Researcher: The target is the gamma-butyrobetaine hydroxylase-like N-terminal domain-containing protein from a Marinimicrobia bacterium: MNEQQVQIKDTEIVNDYLLIQWTDETDSVISLRMMRDNCPCASCAGEKDVLGNVYKGPPLKMTAQSYQLKGLQPVGYYGLRPFWADSHTTGIYTIELLKELAAAE

The starting antibody Fv is: VH: EVKLVESGGGLVKPGGSLKLSCAASGFSISISFMSWVRQTADKRLEWVASIILKDIAYYSGSVKGRFTISRDIARNILYLQMSSLRSEDTAMYYCAREDLDPDYLYHWGQGTLVTVSS VL: DVVVTQTPLSLPVSLGDQASISCRSSEVKNFKLMIYFAEWYLQKPGQSPKLLIYKTSDRAPGVPDRFSGSGSGTDFTLKISRVEAEDLGVYYCFDQTIKSVKFGGGTKLEIK

Here is the predicted structure of the unmutated complex.
Amino acid sequence: MNEQQVQIKDTEIVNDYLLIQWTDETDSVISLRMMRDNCPCASCAGEKDVLGNVYKGPPLKMTAQSYQLKGLQPVGYYGLRPFWADSHTTGIYTIELLKELAAAE
Amino acid sequence: EVKLVESGGGLVKPGGSLKLSCAASGFSISISFMSWVRQTADKRLEWVASIILKDIAYYSGSVKGRFTISRDIARNILYLQMSSLRSEDTAMYYCAREDLDPDYLYHWGQGTLVTVSS
Amino acid sequence: DVVVTQTPLSLPVSLGDQASISCRSSEVKNFKLMIYFAEWYLQKPGQSPKLLIYKTSDRAPGVPDRFSGSGSGTDFTLKISRVEAEDLGVYYCFDQTIKSVKFGGGTKLEIK
Repeated sequence: MNEQQVQIKDTEIVNDYLLIQWTDETDSVISLRMMRDNCPCASCAGEKDVLGNVYKGPPLKMTAQSYQLKGLQPVGYYGLRPFWADSHTTGIYTIELLKELAAAE
Repeated sequence: EVKLVESGGGLVKPGGSLKLSCAASGFSISISFMSWVRQTADKRLEWVASIILKDIAYYSGSVKGRFTISRDIARNILYLQMSSLRSEDTAMYYCAREDLDPDYLYHWGQGTLVTVSS
Repeated sequence: DVVVTQTPLSLPVSLGDQASISCRSSEVKNFKLMIYFAEWYLQKPGQSPKLLIYKTSDRAPGVPDRFSGSGSGTDFTLKISRVEAEDLGVYYCFDQTIKSVKFGGGTKLEIK
């Protein structure tokens, strides 16, 4: 069963946090560290094969710039792509993932 | 080789229903973001719906509540169930795969025509 | 509602001419950290759309360097430096923002 997700209404960076307003008038708060440590891209989280197995590459070398945000690109109605100061741009954070990370704070 | 083949289009009366299929090969739809995009006779393109991981779906305002995007992972088929069809839903319907890196509509099918007419 | 306006709607050219197509979004973009990109698609007669440009200025694989994209914010441009017969068709911009996932209305590039 498919259900329509709420969409992003607005975003803001305050200190080391991403604040998200949703179209249902609720809010989420996620630390930038939580976002970066849970990046969903292949280099960070690994790739699934056609059988669902996850294969993960070598660990990335993290610096202070890895946790500094330069910008956000919207992706459709369903996600955000952060541009990190260490030039990491490969993670697409779906609305579902953003809500999961906010709840895990 | 990635290939997308739409089917199930046809002539239907207003208020009717139709289910479109998109058979995918060369990749698994279970790990891909998939979309339907339609093209009306005046050649305008309109995004219709997308389905992403865990079967989460997004719809354009023009079809929300009337259309349902879904997939059969075992058969590698994307679906669009259309209900309460209107004349403005007449279009060529394309399925498309969003490339995960970069995130753009790189692979498109050839389309299937839906005509809604009295 | 966000409107994505593409101009011109029809662009008659001679082979070898330069061509320029504009895409403009009506969205108010006041988020200082938000980065907006445009994509450009070409639909040749009898074919489905094909990607030409992504991230505003990057050419998709196999796209000749006579195609260039530019712009930022709400305004984007596609240029073709020397139009060839294989370039004829309808060009669409595609705008993705947190408020809008919309194609422009299309620009038909055709021979005078």

How does it sit?

Modeller: Light-chain CDR1 pairs backbones with target Leu72, heavy-chain CDR2 covers Tyr77, Tyr78 and Glu96, and heavy-chain CDR3 reaches Arg81. Binder residues carry H: or L:, target residues have no prefix, and numbering is sequential along each chain. All structures and outcomes here are computed, not measured.

Researcher: The first trial changes H:isoleucine 52 to threonine, L:isoleucine 98 to glycine and L:lysine 99 to serine. H:Ile52 touches Tyr78, L:Ile98 touches Ile8 and Pro74, and L:Lys99 grazes Lys9 and Tyr77. Does this cost us binding?

Modeller: Yes, predicted binding falls, with no reliable placement. Trimming the isoleucines may remove useful nonpolar surface.

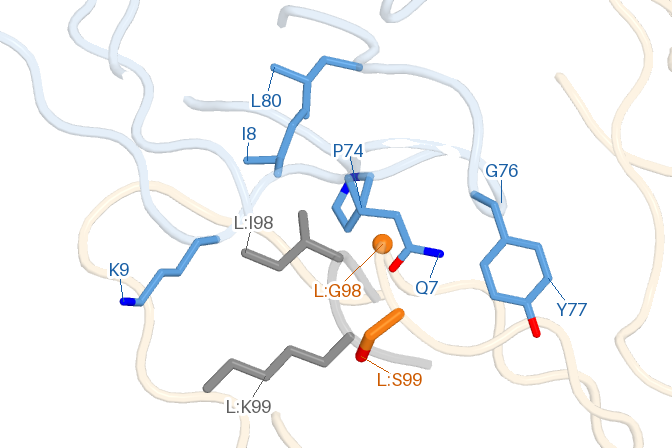
L:isoleucine 98 to glycine and L:lysine 99 to serine near Ile8, Pro74 and Tyr77, with old side chains gray, new ones orange and target residues blue. The close-ups each come from a single predicted structure, whose polar contacts are dashed; the text counts only contacts that most of the models share.

Researcher: H:Glu98 hydrogen-bonds to Tyr78, H:Asp103 salt-bridges Arg81, and L:Gln96 bonds to Gly76's backbone. Does changing H:glutamate 98 to alanine, H:aspartate 103 to glycine and L:glutamine 96 to threonine make a weaker binder?

Modeller: Yes, weaker in the prediction, and its position is uncertain. Removing these polar contacts together may be too costly.

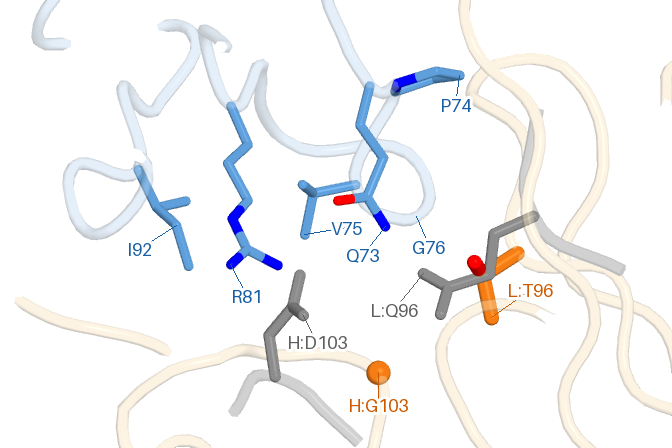
L:glutamine 96 to threonine and H:aspartate 103 to glycine, with Val75, Gly76 and Arg81.

Researcher: Back beside Ile8, Pro74 and Tyr77, how do L:isoleucine 98 to proline and L:lysine 99 to serine look?

Modeller: Unremarkable, with predicted binding unchanged. Proline keeps Pro74 and serine brushes Tyr77, so the lost Ile8 contact seems dispensable.

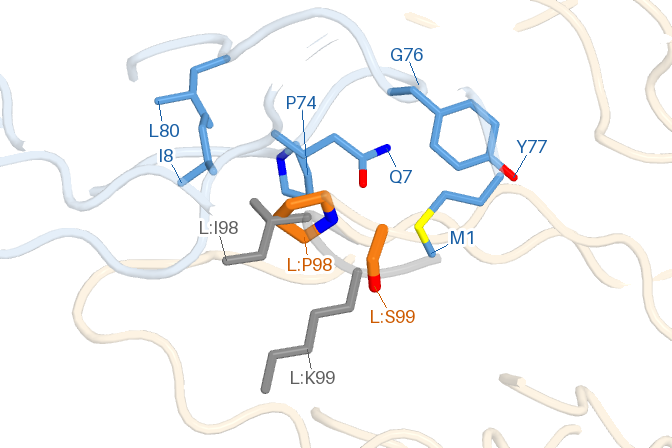
L:isoleucine 98 to proline and L:lysine 99 to serine, with Ile8, Pro74 and Tyr77.

Researcher: H:Ile51 has no consistent contact, while H:Lys54 salt-bridges Glu96. Tell me plainly whether H:isoleucine 51 to phenylalanine with H:lysine 54 to threonine helps or harms.

Modeller: It harms predicted binding greatly, leaving no dependable complex. The lost charge pair could be responsible, or the bulky ring could distort the loop.

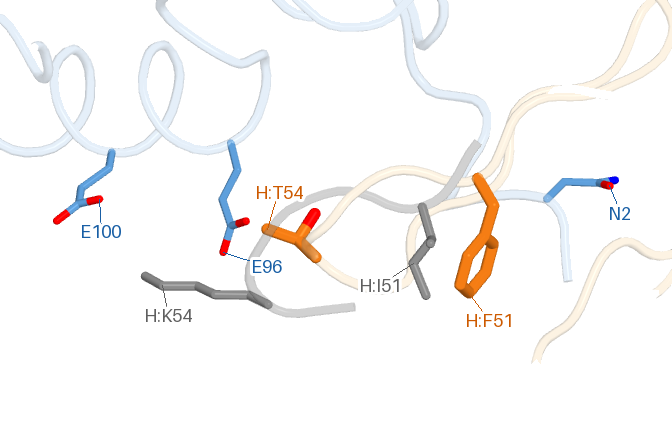
H:lysine 54 to threonine and H:isoleucine 51 to phenylalanine, with Glu96 and Glu100.

Researcher: L:Met34 lies against Leu72 and Pro74. How does L:methionine 34 to isoleucine change affinity?

Modeller: It probably lowers it, by the prediction, and the docking becomes unclear. A branched side chain may fit poorly where flexible methionine lies. The starting design remains the baseline.

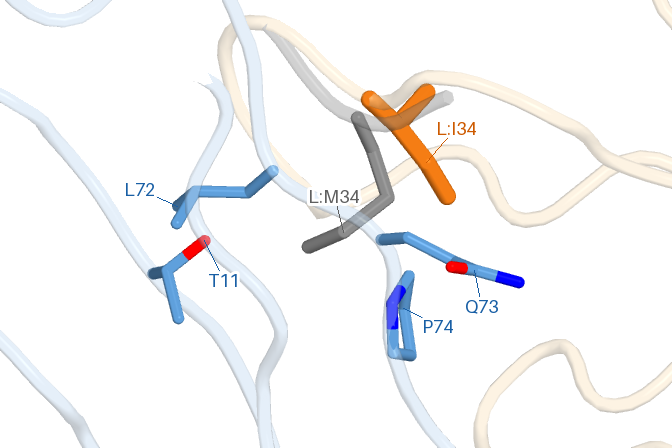
L:methionine 34 to isoleucine, with Leu72 and Pro74.

Researcher: H:Pro102 lacks a stable contact, H:Asp103 meets Val75 and Arg81, and L:Phe31 skims Thr11. Should I expect a boost from H:proline 102 to aspartate, H:aspartate 103 to glycine and L:phenylalanine 31 to tryptophan?

Modeller: Yes, a boost is predicted, and this becomes the baseline. H:Asp102 takes over the Arg81 salt bridge, while L:Trp31 spreads across Ile8, Asp10, Thr11, Leu72, Pro74 and Leu80. Nearby, H:Asp101 gains Cys41, though L:Met34 loses Leu72. Both the relocated charge and the larger ring may contribute.

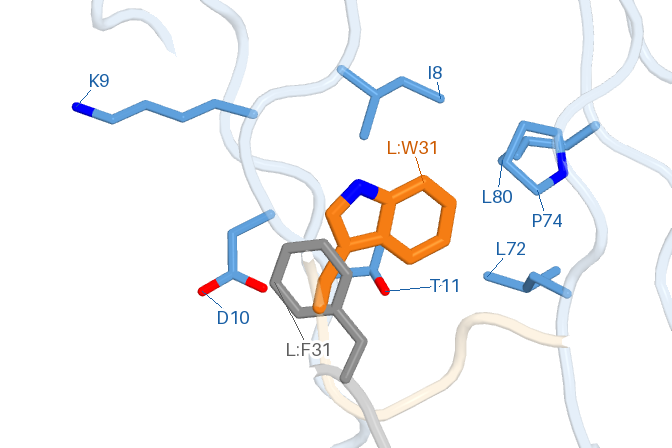
L:phenylalanine 31 to tryptophan, with Ile8, Asp10, Thr11 and Pro74.

Researcher: H:Tyr58 rests against Gln4, Tyr77 and Tyr78, H:Tyr59's backbone bonds to Gln4, and L:Val101 touches Gly76. Do H:tyrosine 58 to isoleucine, H:tyrosine 59 to leucine and L:valine 101 to threonine cost us anything?

Modeller: Yes, predicted binding drops sharply, and no trustworthy arrangement emerges. The target's tyrosines may need an aromatic partner, but that mutation is not isolated.

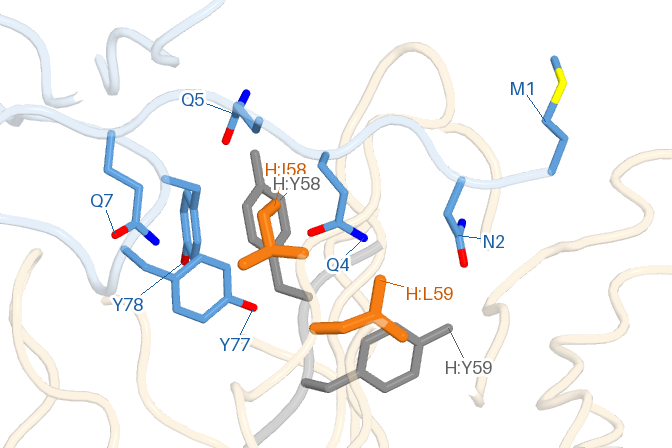
H:tyrosine 58 to isoleucine and H:tyrosine 59 to leucine, with Gln4, Tyr77 and Tyr78.

Researcher: H:Glu98 hydrogen-bonds to Tyr78, and L:Lys32 just reaches Asp10. Do H:glutamate 98 to isoleucine and L:lysine 32 to glutamate make a weaker binder?

Modeller: No, a stronger one is predicted, and both carry forward. Isoleucine meets Tyr78 without the hydrogen bond, perhaps sparing the cost of burying a charge. L:Glu32 sits near the similarly charged Glu12, which does not explain a gain.

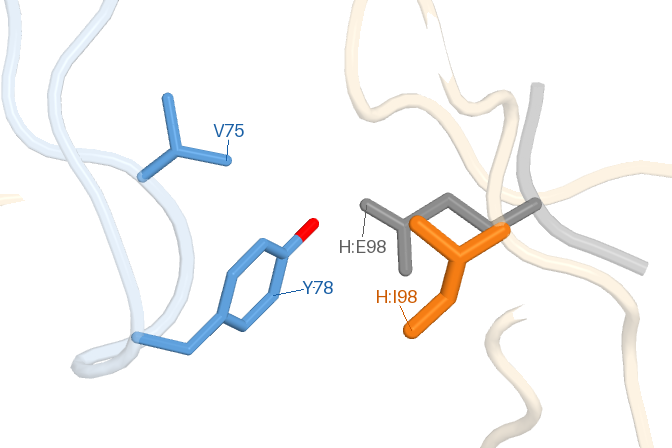
H:glutamate 98 to isoleucine, with Val75 and Tyr78.

Researcher: L:Phe37 contacts Gln73, while L:Thr97 grazes Pro74 and Tyr77. How do L:phenylalanine 37 to leucine and L:threonine 97 to asparagine look?

Modeller: Promising: modelled binding improves, and both join the baseline. Leucine touches Gln73, Arg81 and Phe83, and asparagine hydrogen-bonds to Gln73. Either a closer fit or the new bond could account for it.

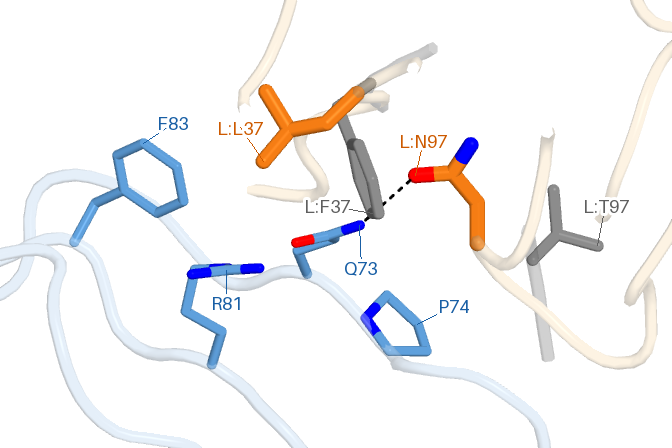
L:phenylalanine 37 to leucine and L:threonine 97 to asparagine, with Gln73, Arg81 and Phe83.

Researcher: H:Ser28 touches Val50. Does H:serine 28 to glutamine help or harm?

Modeller: Neither, really, in the prediction, so serine stays. Glutamine also touches Val50, and its extra length apparently adds nothing.

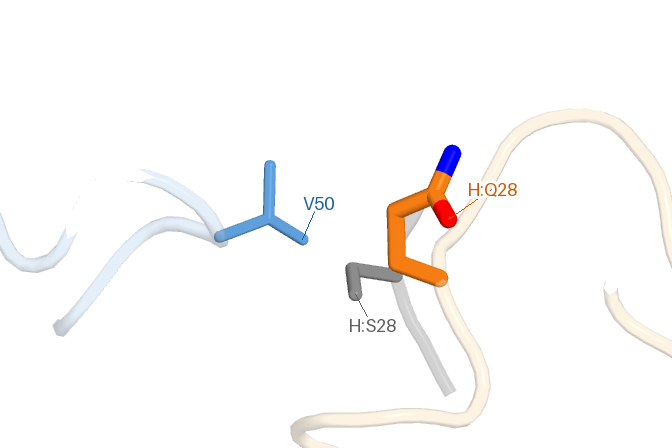
H:serine 28 to glutamine, with Val50.

Researcher: L:Ile98 now rests on Pro74. How does L:isoleucine 98 to asparagine change affinity?

Modeller: It raises predicted affinity and is kept. Asparagine still meets Pro74, and H:Ser28 loses Val50, so the contacts leave the gain unexplained.

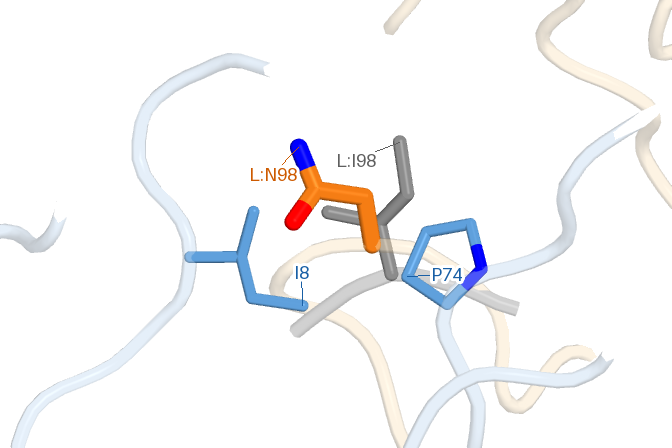
L:isoleucine 98 to asparagine, with Ile8 and Pro74.

Researcher: L:Gln96 lies against Val75 and pairs backbones with Gly76. Should I expect a boost from L:glutamine 96 to serine?

Modeller: No, expect a decline. Serine bonds to Gln73 but gives up both earlier contacts, and L:Leu37 loses Arg81. Glutamine's reach seems worth more than the contacts gained here and elsewhere.

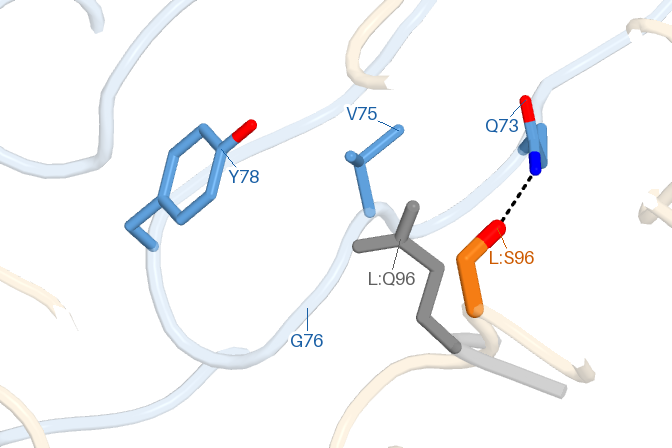
L:glutamine 96 to serine, with Gln73, Val75 and Gly76.

Researcher: H:Asp101 touches Cys41 and Thr90 and bonds to the Ala42 and Gly91 backbones. L:Glu32 bonds to Ile13's backbone, and L:Leu33 lines Leu69 through Leu72. Do H:aspartate 101 to threonine, L:glutamate 32 to arginine and L:leucine 33 to isoleucine cost us binding?

Modeller: Yes, a large loss is predicted. Threonine keeps Thr90 and gains a backbone bond to Arg81 but loses its other partners. Arginine disengages, while isoleucine shifts toward Ile13 and keeps the Leu72 backbone bond. The lost hydrogen bonds plausibly matter.

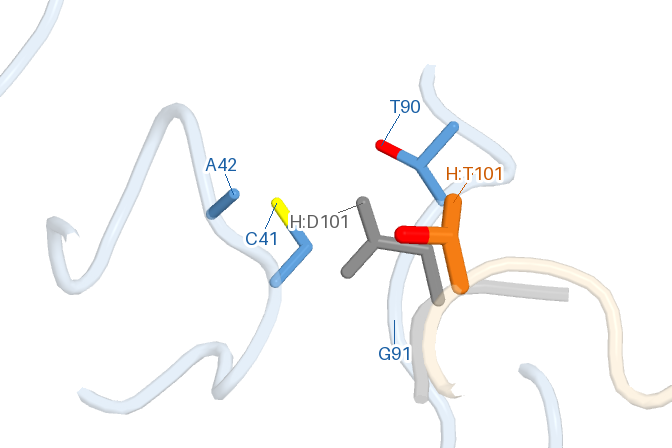
H:aspartate 101 to threonine, with Cys41, Ala42, Thr90 and Gly91.

Researcher: H:Ile56 touches Glu96, while L:Ile35 meets Gly71 and Phe83 and pairs backbones with Leu72. Do H:isoleucine 56 to tyrosine and L:isoleucine 35 to asparagine weaken the binder?

Modeller: No, computed binding is about unchanged, and the baseline stands. Tyrosine adds Gln5, and asparagine loses only Gly71. The preserved backbone bond may explain the tolerance.

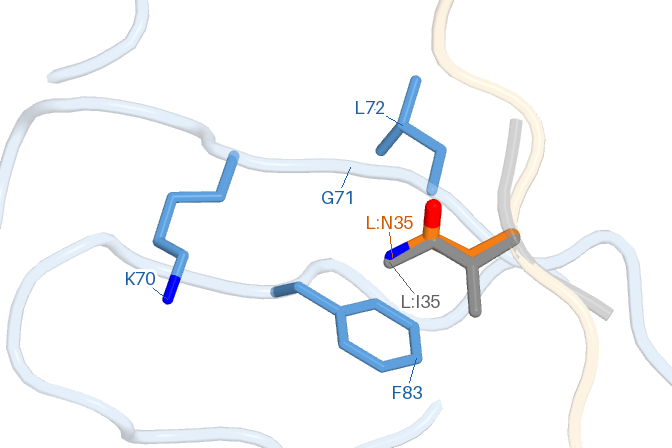
L:isoleucine 35 to asparagine, with Gly71, Leu72 and Phe83.

Researcher: L:Trp31 covers Ile8, Asp10, Thr11 and Pro74 and bonds to Lys9's backbone, while L:Lys99 brushes Tyr77. How do L:tryptophan 31 to aspartate and L:lysine 99 to arginine look?

Modeller: Unremarkable: predicted binding holds, and neither is kept. Aspartate hydrogen-bonds to Thr11 despite nearby Asp10, and arginine finds no lasting partner. Those bonds, with new L:Leu33 contacts along Thr11 to Ile13, may offset the lost ring.

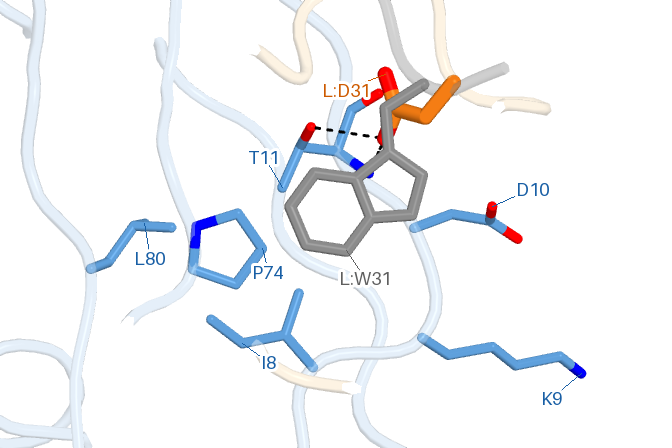
L:tryptophan 31 to aspartate, with Ile8, Asp10 and Thr11.

Researcher: Which design is best overall?

Modeller: The baseline completed by L:Asn98, which is predicted to bind far better than the start. It also carries H:Ile98, H:Asp102, H:Gly103, L:Trp31, L:Glu32, L:Leu37 and L:Asn97: VH: EVKLVESGGGLVKPGGSLKLSCAASGFSISISFMSWVRQTADKRLEWVASIILKDIAYYSGSVKGRFTISRDIARNILYLQMSSLRSEDTAMYYCARIDLDDGYLYHWGQGTLVTVSS VL: DVVVTQTPLSLPVSLGDQASISCRSSEVKNWELMIYLAEWYLQKPGQSPKLLIYKTSDRAPGVPDRFSGSGSGTDFTLKISRVEAEDLGVYYCFDQNNKSVKFGGGTKLEIK

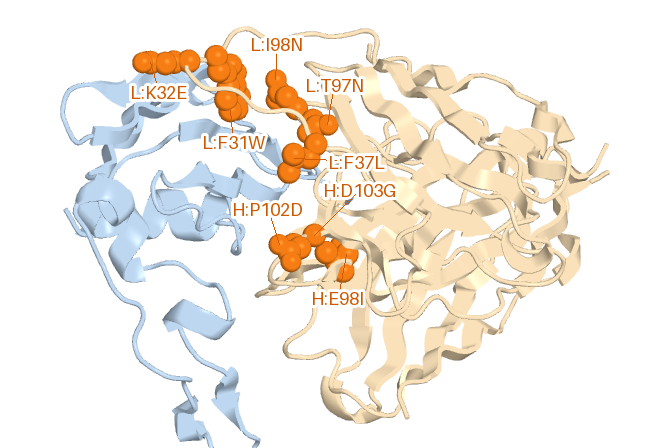
The final complex, with the target pale blue, the binder pale orange and side chains that differ from the start as orange spheres.

Researcher: What does this target want from a binder?

Modeller: The predictions favor a close fit along Leu72 to Gly76: backbone pairing from L:Leu33 and L:Ile35, flexible L:Met34, the long amide of L:Gln96, and the smaller amide of L:Asn98. Single mutations support the last three.

Grouped mutations suggest nonpolar or aromatic H:Ile52 and H:Tyr58 around Tyr78, with isoleucine at H:98. They also favor positive H:Lys54 near Glu96 and Glu100, negative H:Asp102 at Arg81, H:Asp101 and L:Glu32 bonding to target backbone, and L:Leu37 with L:Asn97 at Gln73. L:31 appears to accept either broad packing or hydrogen bonding.

The predictions argue against isoleucine at L:34, serine at L:96, and combinations that strip the heavy chain's aromatic or charged contacts without replacing them.